# Nanobody design review: 8-oxo-dGTP diphosphatase

The target is 8-oxo-dGTP diphosphatase from the Parcubacteria group: MKIIYCADIIAHWNGLPNAFVVVERLGSVKGLAFPGGKQEDGELLSATAVRELAEETGLAFAPLGVLGTYAVDGRDPRGHYISTTFIGNASGTIRNEAGKTCTVILSKDLIIARKDEFVFDHFKMFTDYLARGGFHGSHQEGPQAAGLV

Starting nanobody, numbered sequentially along its chain: QVQLQESGGGLVQPGGSLRLSCAASGFTISSYIMGWFRQAPGKEREFVAASNQSRGSTNYADSVKGRFTISTDNAKNTVYLQMNSLNSGDTAVYYCAAFQLNRYGNVAYIVDTYWGQGTQVTVSS

Backbone model:
């Protein structure tokens, strides 16, 4: 059994509290997912996160912390994948590699409404992120500020 | 101009049923993801149900699965929420929402959200 280490990214698009970078996967495991990918030889997982976000979306990733590690058997149907999930901000203009992915900017409510479209354990990552109170763990009154800083 | 108007709320006994309606104008509901959310006093708004006609799918919050059913009538441009086996945890203001699907090449933005004014559902013994 080969273990594959990857990084996944929960990023706010351009720092907006209610805008999340999601990708529509068009290949082997079709559906919605947070951006991410396999660690390359000699690469730190934080560098994996920066590289994969740029490759999939064209966006620059500013990591602000680690949500956690996701290693439950069967979380990825392709093999034994262990993810370190980074949180932070994505900035810049979206540019996709031709024909590979579609970048989708979704609000919190829309991610939740589309939960069954998410593949892997990525919806669980998102609910864990929300339960933590977002990156800073603070909560403000009002829908725009509801735990998404 | 876009409008969403909920109706059908009211007072109901535990175990009872209600059907909520959301009449949409200014857009065609089949081109949107339509959803129901609710907010109880002192709580954050929470997801209840959604219908994505373009994918032929529906989603439900775990707390309402098997008891609530979202449905649509495209001819009437109306979304429904059938609520059965109601309990006190279902007391809330229920909101209809519409999420616009826009695409620009390989990028999709879903930033426009329309909300109704809400309809009160109260479950009391």
């Amino acid at each position: 059994m080969k273990i594959i280490y990857c990084a996944d990214i929960i990023a706010h698009w351009n720092g907006l509290p209610n805008a999340f970078v999601v990708v529509e996967r068009l290949g082997s495991v079709k559906g919605l997912a947070f951006p991410g990918g396999k660690q390359e030889d000699g690469e730190l997982l934080s560098a994996t996160a920066v590289r994969e976000l740029a490759e999939e979306t064209g966006l620059a990733f500013a990591p602000l912390g680690v949500l956690g590690t996701y290693a439950v058997d069967g979380r990825d149907p392709r093999g034994h994948y262990i993810s370190t999930t980074f949180i932070g901000n994505a900035s810049g203009t979206i540019r996709n590699e031709a024909g590979k992915t579609c970048t989708v900017i979704l609000s919190k409510d829309l991610i939740i409404a589309r939960k069954d479209e998410f593949v892997f354990d990525h919806f669980k990552m998102f609910t864990d992120y929300l339960a933590r109170g977002g990156f800073h763990g603070s909560h403000q009154e009002g829908p725009q500020a509801a735990g998404l800083v | 101009q876009v409008q969403l108007q909920e109706s059908g709320g009211g007072l109901v006994q535990p175990g009872g049923s209600l059907r909520l309606s959301c009449a949409a104008s200014g857009f065609t509901i089949s081109s949107y993801i339509m959803g129901w959310f609710r907010q109880a006093p002192g709580k954050e708004r929470e997801f209840v149900a959604a219908s994505n006609q373009s994918r032929g799918s529906t989603n439900y919050a775990d707390s309402v699965k098997g008891r609530f059913t979202i449905s649509t009538d495209n001819a009437k441009n109306t979304v429904y929420l059938q609520m059965n086996s109601l309990n006190s945890g279902d007391t809330a203001v229920y909101y209809c929402a519409a999420f616009q699907l826009n695409r620009y090449g390989n990028v999709a933005y879903i930033v426009d959200t329309y909300w109704g004014q809400g309809t009160q559902v109260t479950v009391s013994s």

All structures and binding outcomes here are computed, and none has been measured.

## CDR3 and the CDR2 edge

For the p.Arg103Asn variant, predicted binding probably persists unchanged. CDR3 position 103 gives up its salt bridge to target Glu24. Nearby, the loop gains packing on target Thr103 and Leu110 but loses backbone hydrogen bonds and its contact with target Ile94. The bridge appears dispensable, and the starting design remains the current lead.

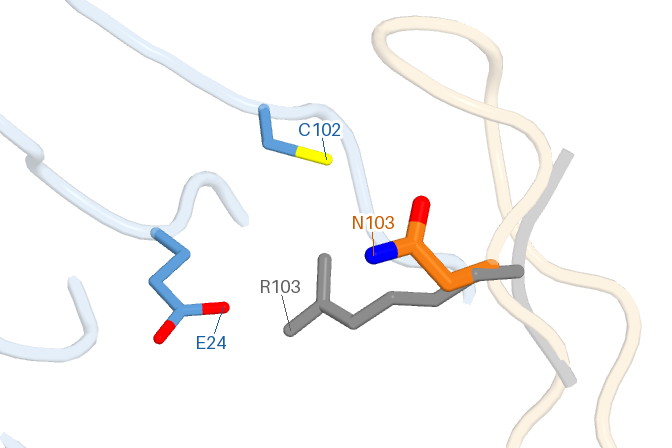
The p.Arg103Asn swap near target Glu24 and Cys102, with the old side chain gray, the new one orange and target residues blue. These views use one predicted model apiece and draw its polar contacts as dashes; the discussion ignores those that don't recur across predictions.

If p.Asn52Lys + p.Ile110Trp is introduced, binding is expected to weaken greatly. In the current lead, CDR2 Asn52 hydrogen-bonds to target Glu117, while CDR3 Ile110 pairs backbones with target Ile105 and rests against target Leu106. The variant cannot be placed reliably. Either larger side chain might crowd its site.

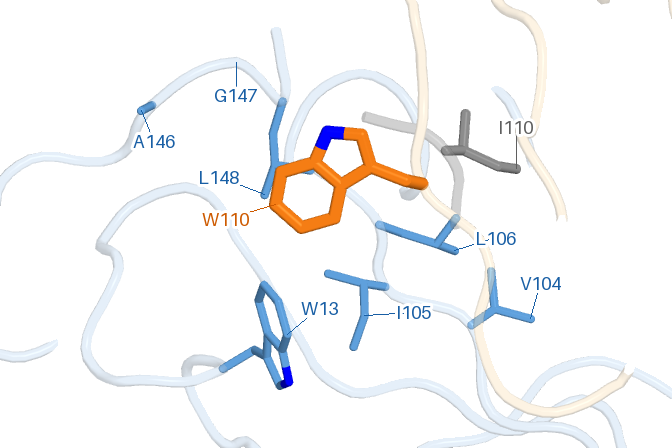
The p.Ile110Trp swap near target Trp13, Ile105 and Leu106.

When p.Arg103Glu is introduced into the current lead, modelled binding declines. An acid replaces the arginine that paired with target Glu24, and no dependable binding mode emerges. Since neutral asparagine is tolerated, charge repulsion is a likelier cause than the missing bridge.

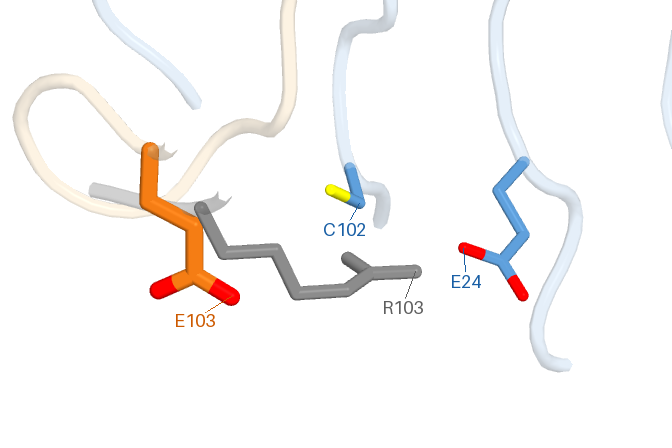
The p.Arg103Glu swap, overlaid on the earlier pose, near target Glu24 and Cys102.

## The face over target Leu110

Against the current lead, p.Ile33Gln likely loses on predicted binding. CDR1 Ile33 lies against target Leu110 and Arg114, and with glutamine the docking becomes uncertain. A polar amide probably suits leucine and the arginine's hydrocarbon stem less well.

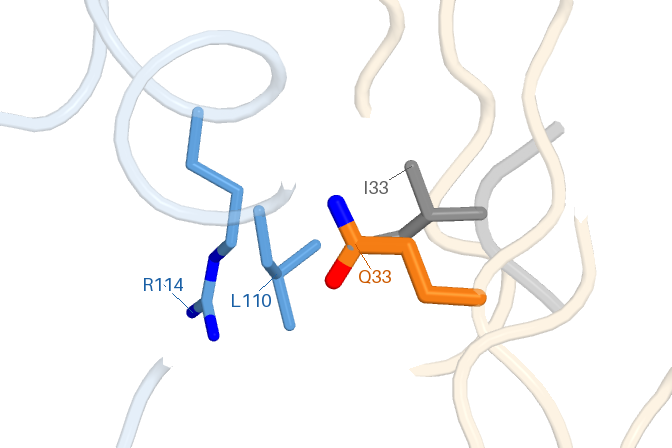
The p.Ile33Gln swap beside target Leu110 and Arg114.

For the p.Phe99Asn variant, computed binding probably deteriorates sharply. The CDR3 phenylalanine covers target Asp109 and Leu110, and its replacement leaves no trustworthy complex. Small, polar asparagine presumably cannot cover this helical surface as the ring does.

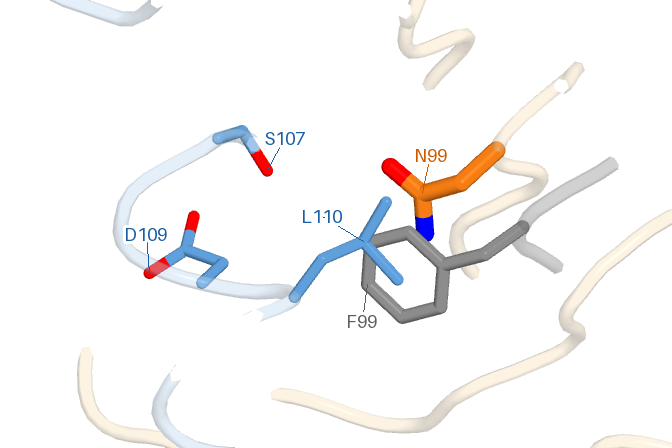
The p.Phe99Asn swap beside target Ser107, Asp109 and Leu110.

## The polar rim and CDR3 flank

If p.Asn59Ser + p.Val107Pro is introduced, binding is expected to improve. CDR2 Asn59 hydrogen-bonds to the backbone of target Ala113 and leans on target Asp116, whereas serine hydrogen-bonds to that aspartate. CDR3 position 107 moves from target Ile94 to Trp13. The nanobody shifts, losing the Arg103 salt bridge and its Asn106 contacts with target Asn96 and Thr103. The new hydrogen bond or proline's rigidity could be responsible, and both swaps enter the current lead.

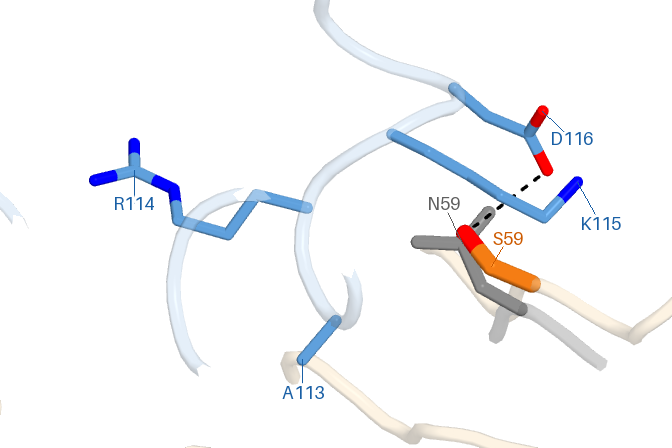
The p.Asn59Ser swap near target Ala113, Lys115 and Asp116.

When p.Thr58Arg + p.Tyr109Glu is introduced into the current lead, predicted binding holds steady. CDR2 position 58 only grazes target Asp116 with either side chain. CDR3 Tyr109 rests on target Ile94, while glutamate finds no lasting partner, suggesting that this packing is not essential. Neither swap is kept.

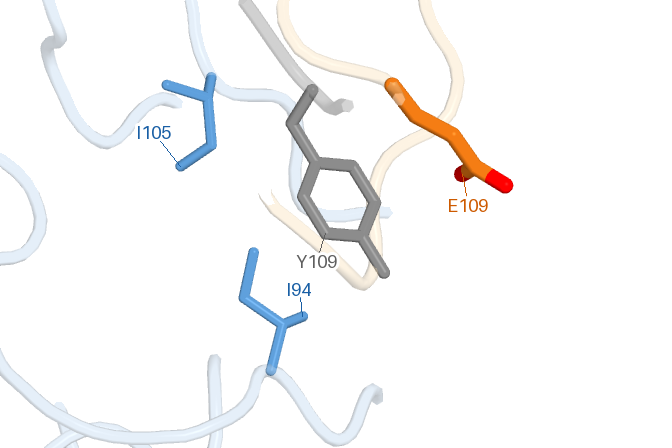
The p.Tyr109Glu swap near target Ile94 and Ile105.

Against the current lead, p.Arg55Asn + p.Tyr104Arg + p.Thr113Glu likely wins on modelled binding. CDR2 Arg55 forms salt bridges with target Glu24 and Glu117 but sits near the target's positive Arg114, while asparagine merely brushes Glu117. In CDR3, position 104 has no stable contact before or after. Binder Glu113 turns a faint touch on target Ser107 into a hydrogen bond, though close to the target's negative Asp109. That bond or relief of the arginine repulsion may contribute. All three swaps carry forward.

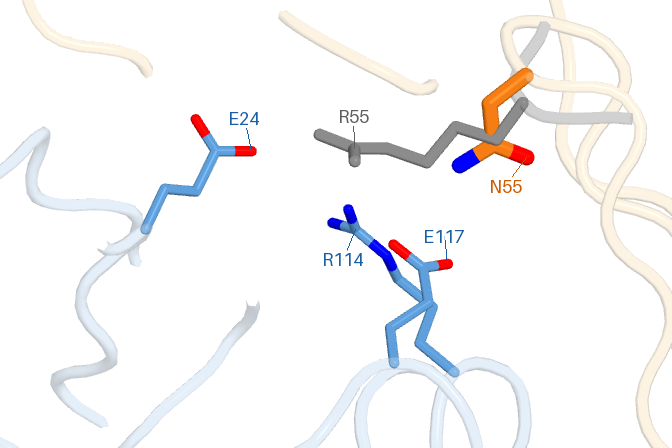
The p.Arg55Asn swap near target Glu24, Arg114 and Glu117.

## The helical stretch from target Asp109 to Glu117

For the p.Ser59Asn + p.Phe99Ile + p.Tyr109Glu variant, predicted binding probably deteriorates severely. The swaps remove the serine bonded to target Asp116, the ring over target Asp109 and Leu110, and a tyrosine now against target Ile105. No reliable arrangement results. Losing binder Phe99 is the main suspect, given its earlier sensitivity, but is not isolated here.

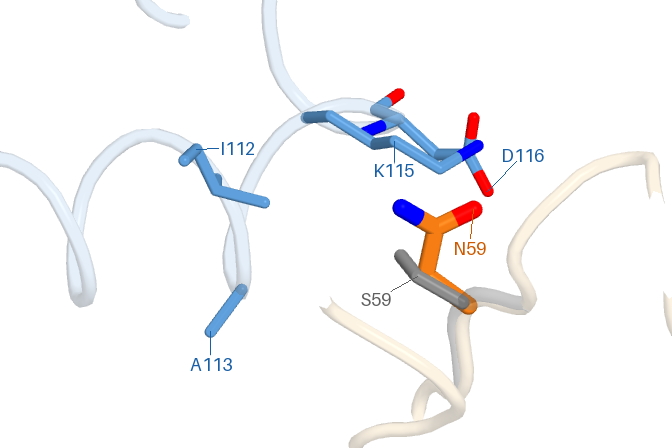
The p.Ser59Asn swap, overlaid on the earlier pose, near target Lys115 and Asp116.

If p.Ala50Tyr + p.Ser57Asn + p.Val111Ile is introduced, binding is expected to weaken greatly. In CDR2, Ala50 sits against target Ala113 and Ser57 skims target Glu117, while CDR3 Val111 meets target Leu110. The variant's placement is unresolved. Tyrosine may not fit where two alanines meet, although the other swaps could contribute.

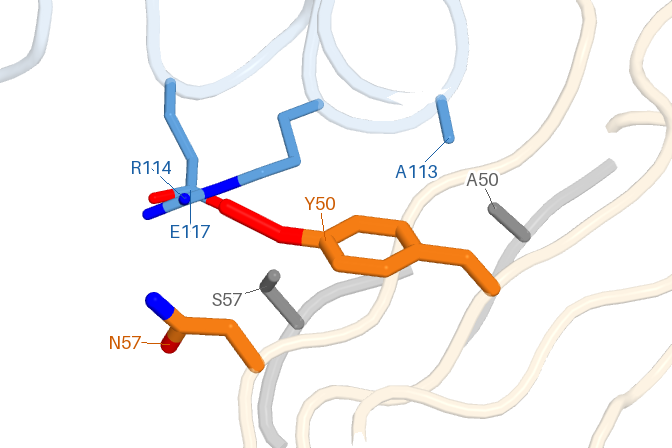
The p.Ala50Tyr + p.Ser57Asn swaps near target Ala113, Arg114 and Glu117.

When p.Ser59Leu + p.Pro107Trp + p.Glu113Arg is introduced into the current lead, computed binding declines steeply. The binder loses the side chains that hydrogen-bond to target Asp116 and Ser107, and a bulky indole replaces a proline now just reaching target Ile94. With no credible complex, lost bonds and added bulk cannot be told apart.

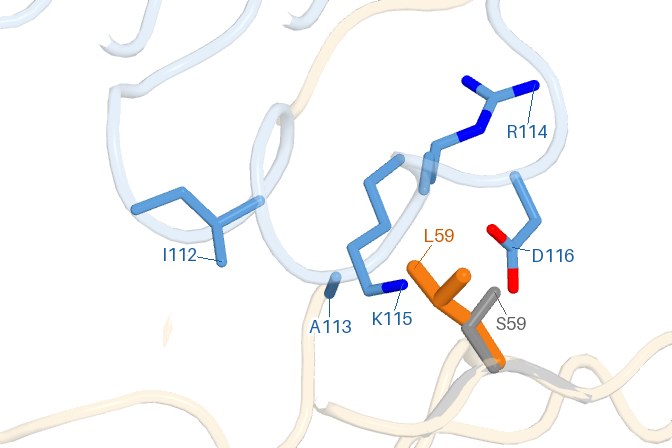
The p.Ser59Leu swap, overlaid on the earlier pose, near target Lys115 and Asp116.

Against the current lead, p.Phe99Val likely loses heavily on predicted binding. Removing the ring over target Asp109 and Leu110 again leaves the docking uncertain. Valine is nonpolar, so hydrophobicity alone seems insufficient without phenylalanine's reach and flat face.

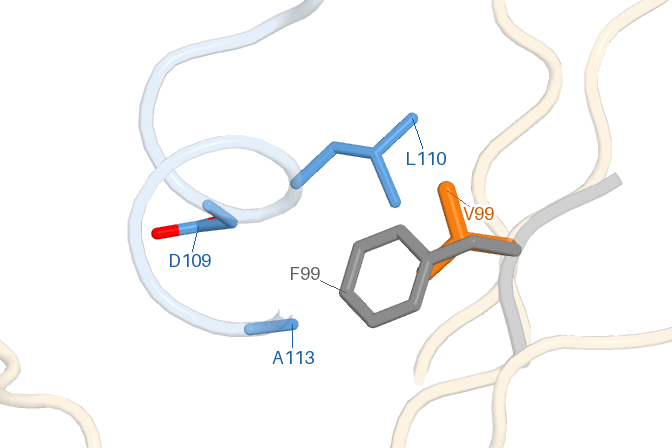
The p.Phe99Val swap beside target Asp109, Leu110 and Ala113.

## CDR3 around target Ile105 and Ser107

For the p.Glu113Tyr variant, modelled binding probably deteriorates sharply. Glutamate hydrogen-bonds to target Ser107, whereas tyrosine makes no persistent contact. Removing the charge near target Asp109 apparently does not make up for the lost bond or the ring's bulk.

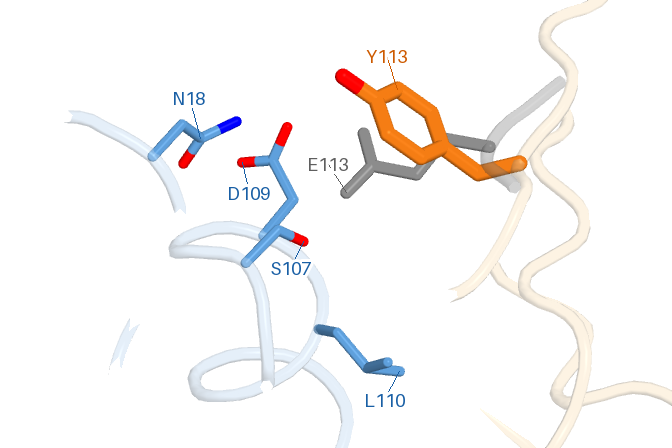
The p.Glu113Tyr swap near target Asn18, Ser107 and Asp109.

If p.Val111Ser is introduced, binding is expected to improve. Valine presses on target Leu110, while serine only lightly touches that residue and target Ile105. Neighbouring binder Ile110 gains packing against target Ile105, so the smaller side chain may let the loop settle more favorably. The swap joins the current lead.

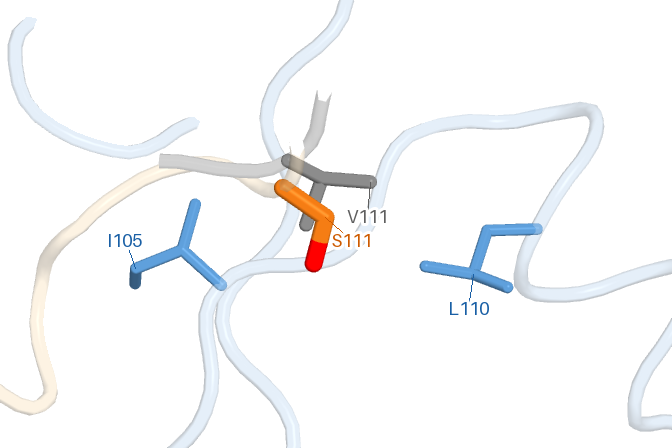
The p.Val111Ser swap near target Ile105 and Leu110.

When p.Arg103Lys + p.Glu113Met is introduced into the current lead, predicted binding declines steeply. Binder Arg103 has no stable partner at this stage, and lysine preserves its charge. Methionine cannot reproduce glutamate's hydrogen bond to target Ser107, making it the likelier cause, though there is no dependable structure to check.

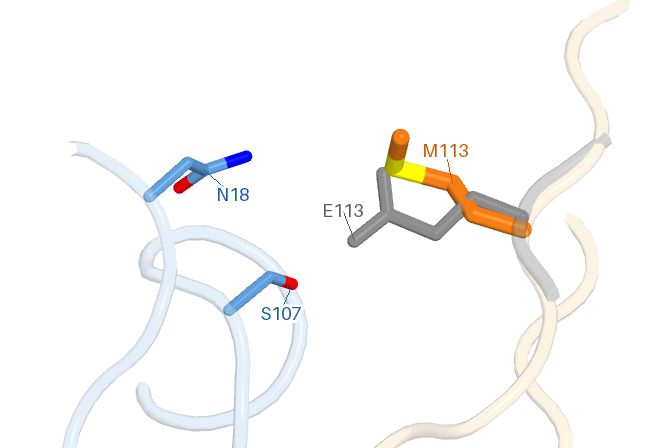
The p.Glu113Met swap, overlaid on the earlier pose, near target Asn18 and Ser107.

Against the current lead, p.Ser57Ile + p.Phe99Gln + p.Ser111Phe likely loses on computed binding by a wide margin. Where the serines made glancing contacts, binder Ile57 rests on target Glu117 and binder Phe111 spreads over target Ala19, Ile105, Leu106 and Ser107. Binder Gln99 keeps target Leu110 but loses Asp109. The nanobody shifts, and its framework Trp115 also leaves that aspartate. The added packing seems unable to replace the original fit on the helix.

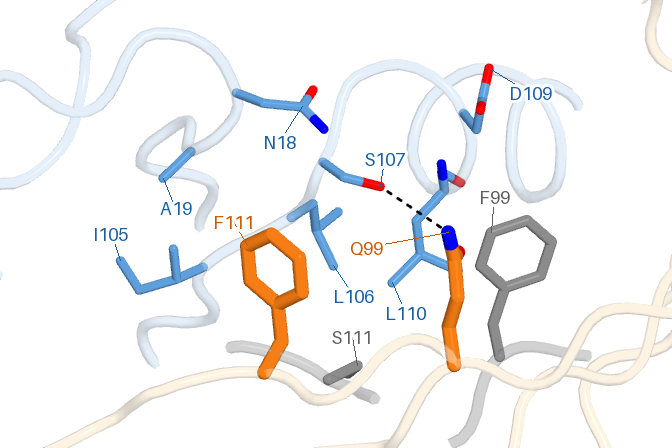
The p.Phe99Gln + p.Ser111Phe swaps near target Ala19, Ile105, Ser107, Asp109 and Leu110.

## The whole interface

The best design overall carries p.Arg55Asn + p.Asn59Ser + p.Tyr104Arg + p.Val107Pro + p.Val111Ser + p.Thr113Glu. It is predicted to bind far better than the starting nanobody, with moderate confidence in the modelled interface.

Its sequence is: QVQLQESGGGLVQPGGSLRLSCAASGFTISSYIMGWFRQAPGKEREFVAASNQSNGSTSYADSVKGRFTISTDNAKNTVYLQMNSLNSGDTAVYYCAAFQLNRRGNPAYISDEYWGQGTQVTVSS

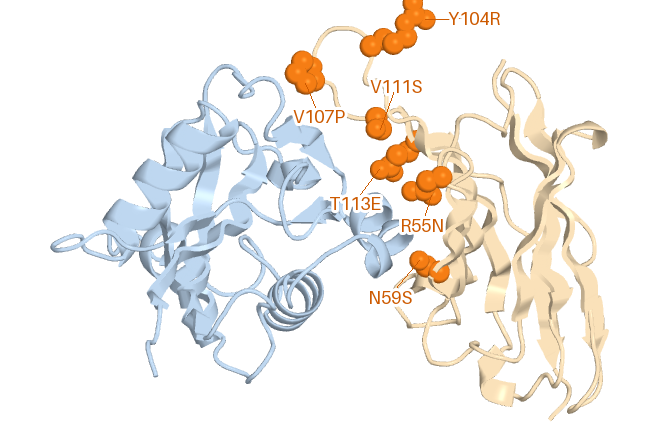
The final complex, with the target pale blue, the binder pale orange and side chains that differ from the start as orange spheres.

The predictions favor a close-fitting nonpolar face over the target's helical stretch. On the binder, that means aromatic Phe99, hydrophobic Ile33 and, less certainly, small Ala50. Framework Phe37, Phe47 and Trp115 add packing, and framework Arg45 forms a salt bridge with target Asp109, though no variant tests these positions.

Around that face, the predictions favor hydrogen bonds from binder Glu113, Ser59 and Asn52 to target Ser107, Asp116 and Glu117, respectively, with only Glu113 tested alone. They also favor a small serine at binder position 111, beside an Ile110 that lies against target Trp13 and Ile105. They argue against shrinking binder Phe99, making position 33 polar, putting an acid at 103 or giving up the hydrogen bond at 113. Bulky side chains at binder positions 50, 59, 107, 110 and 111 also look risky, although that evidence comes only from combined swaps.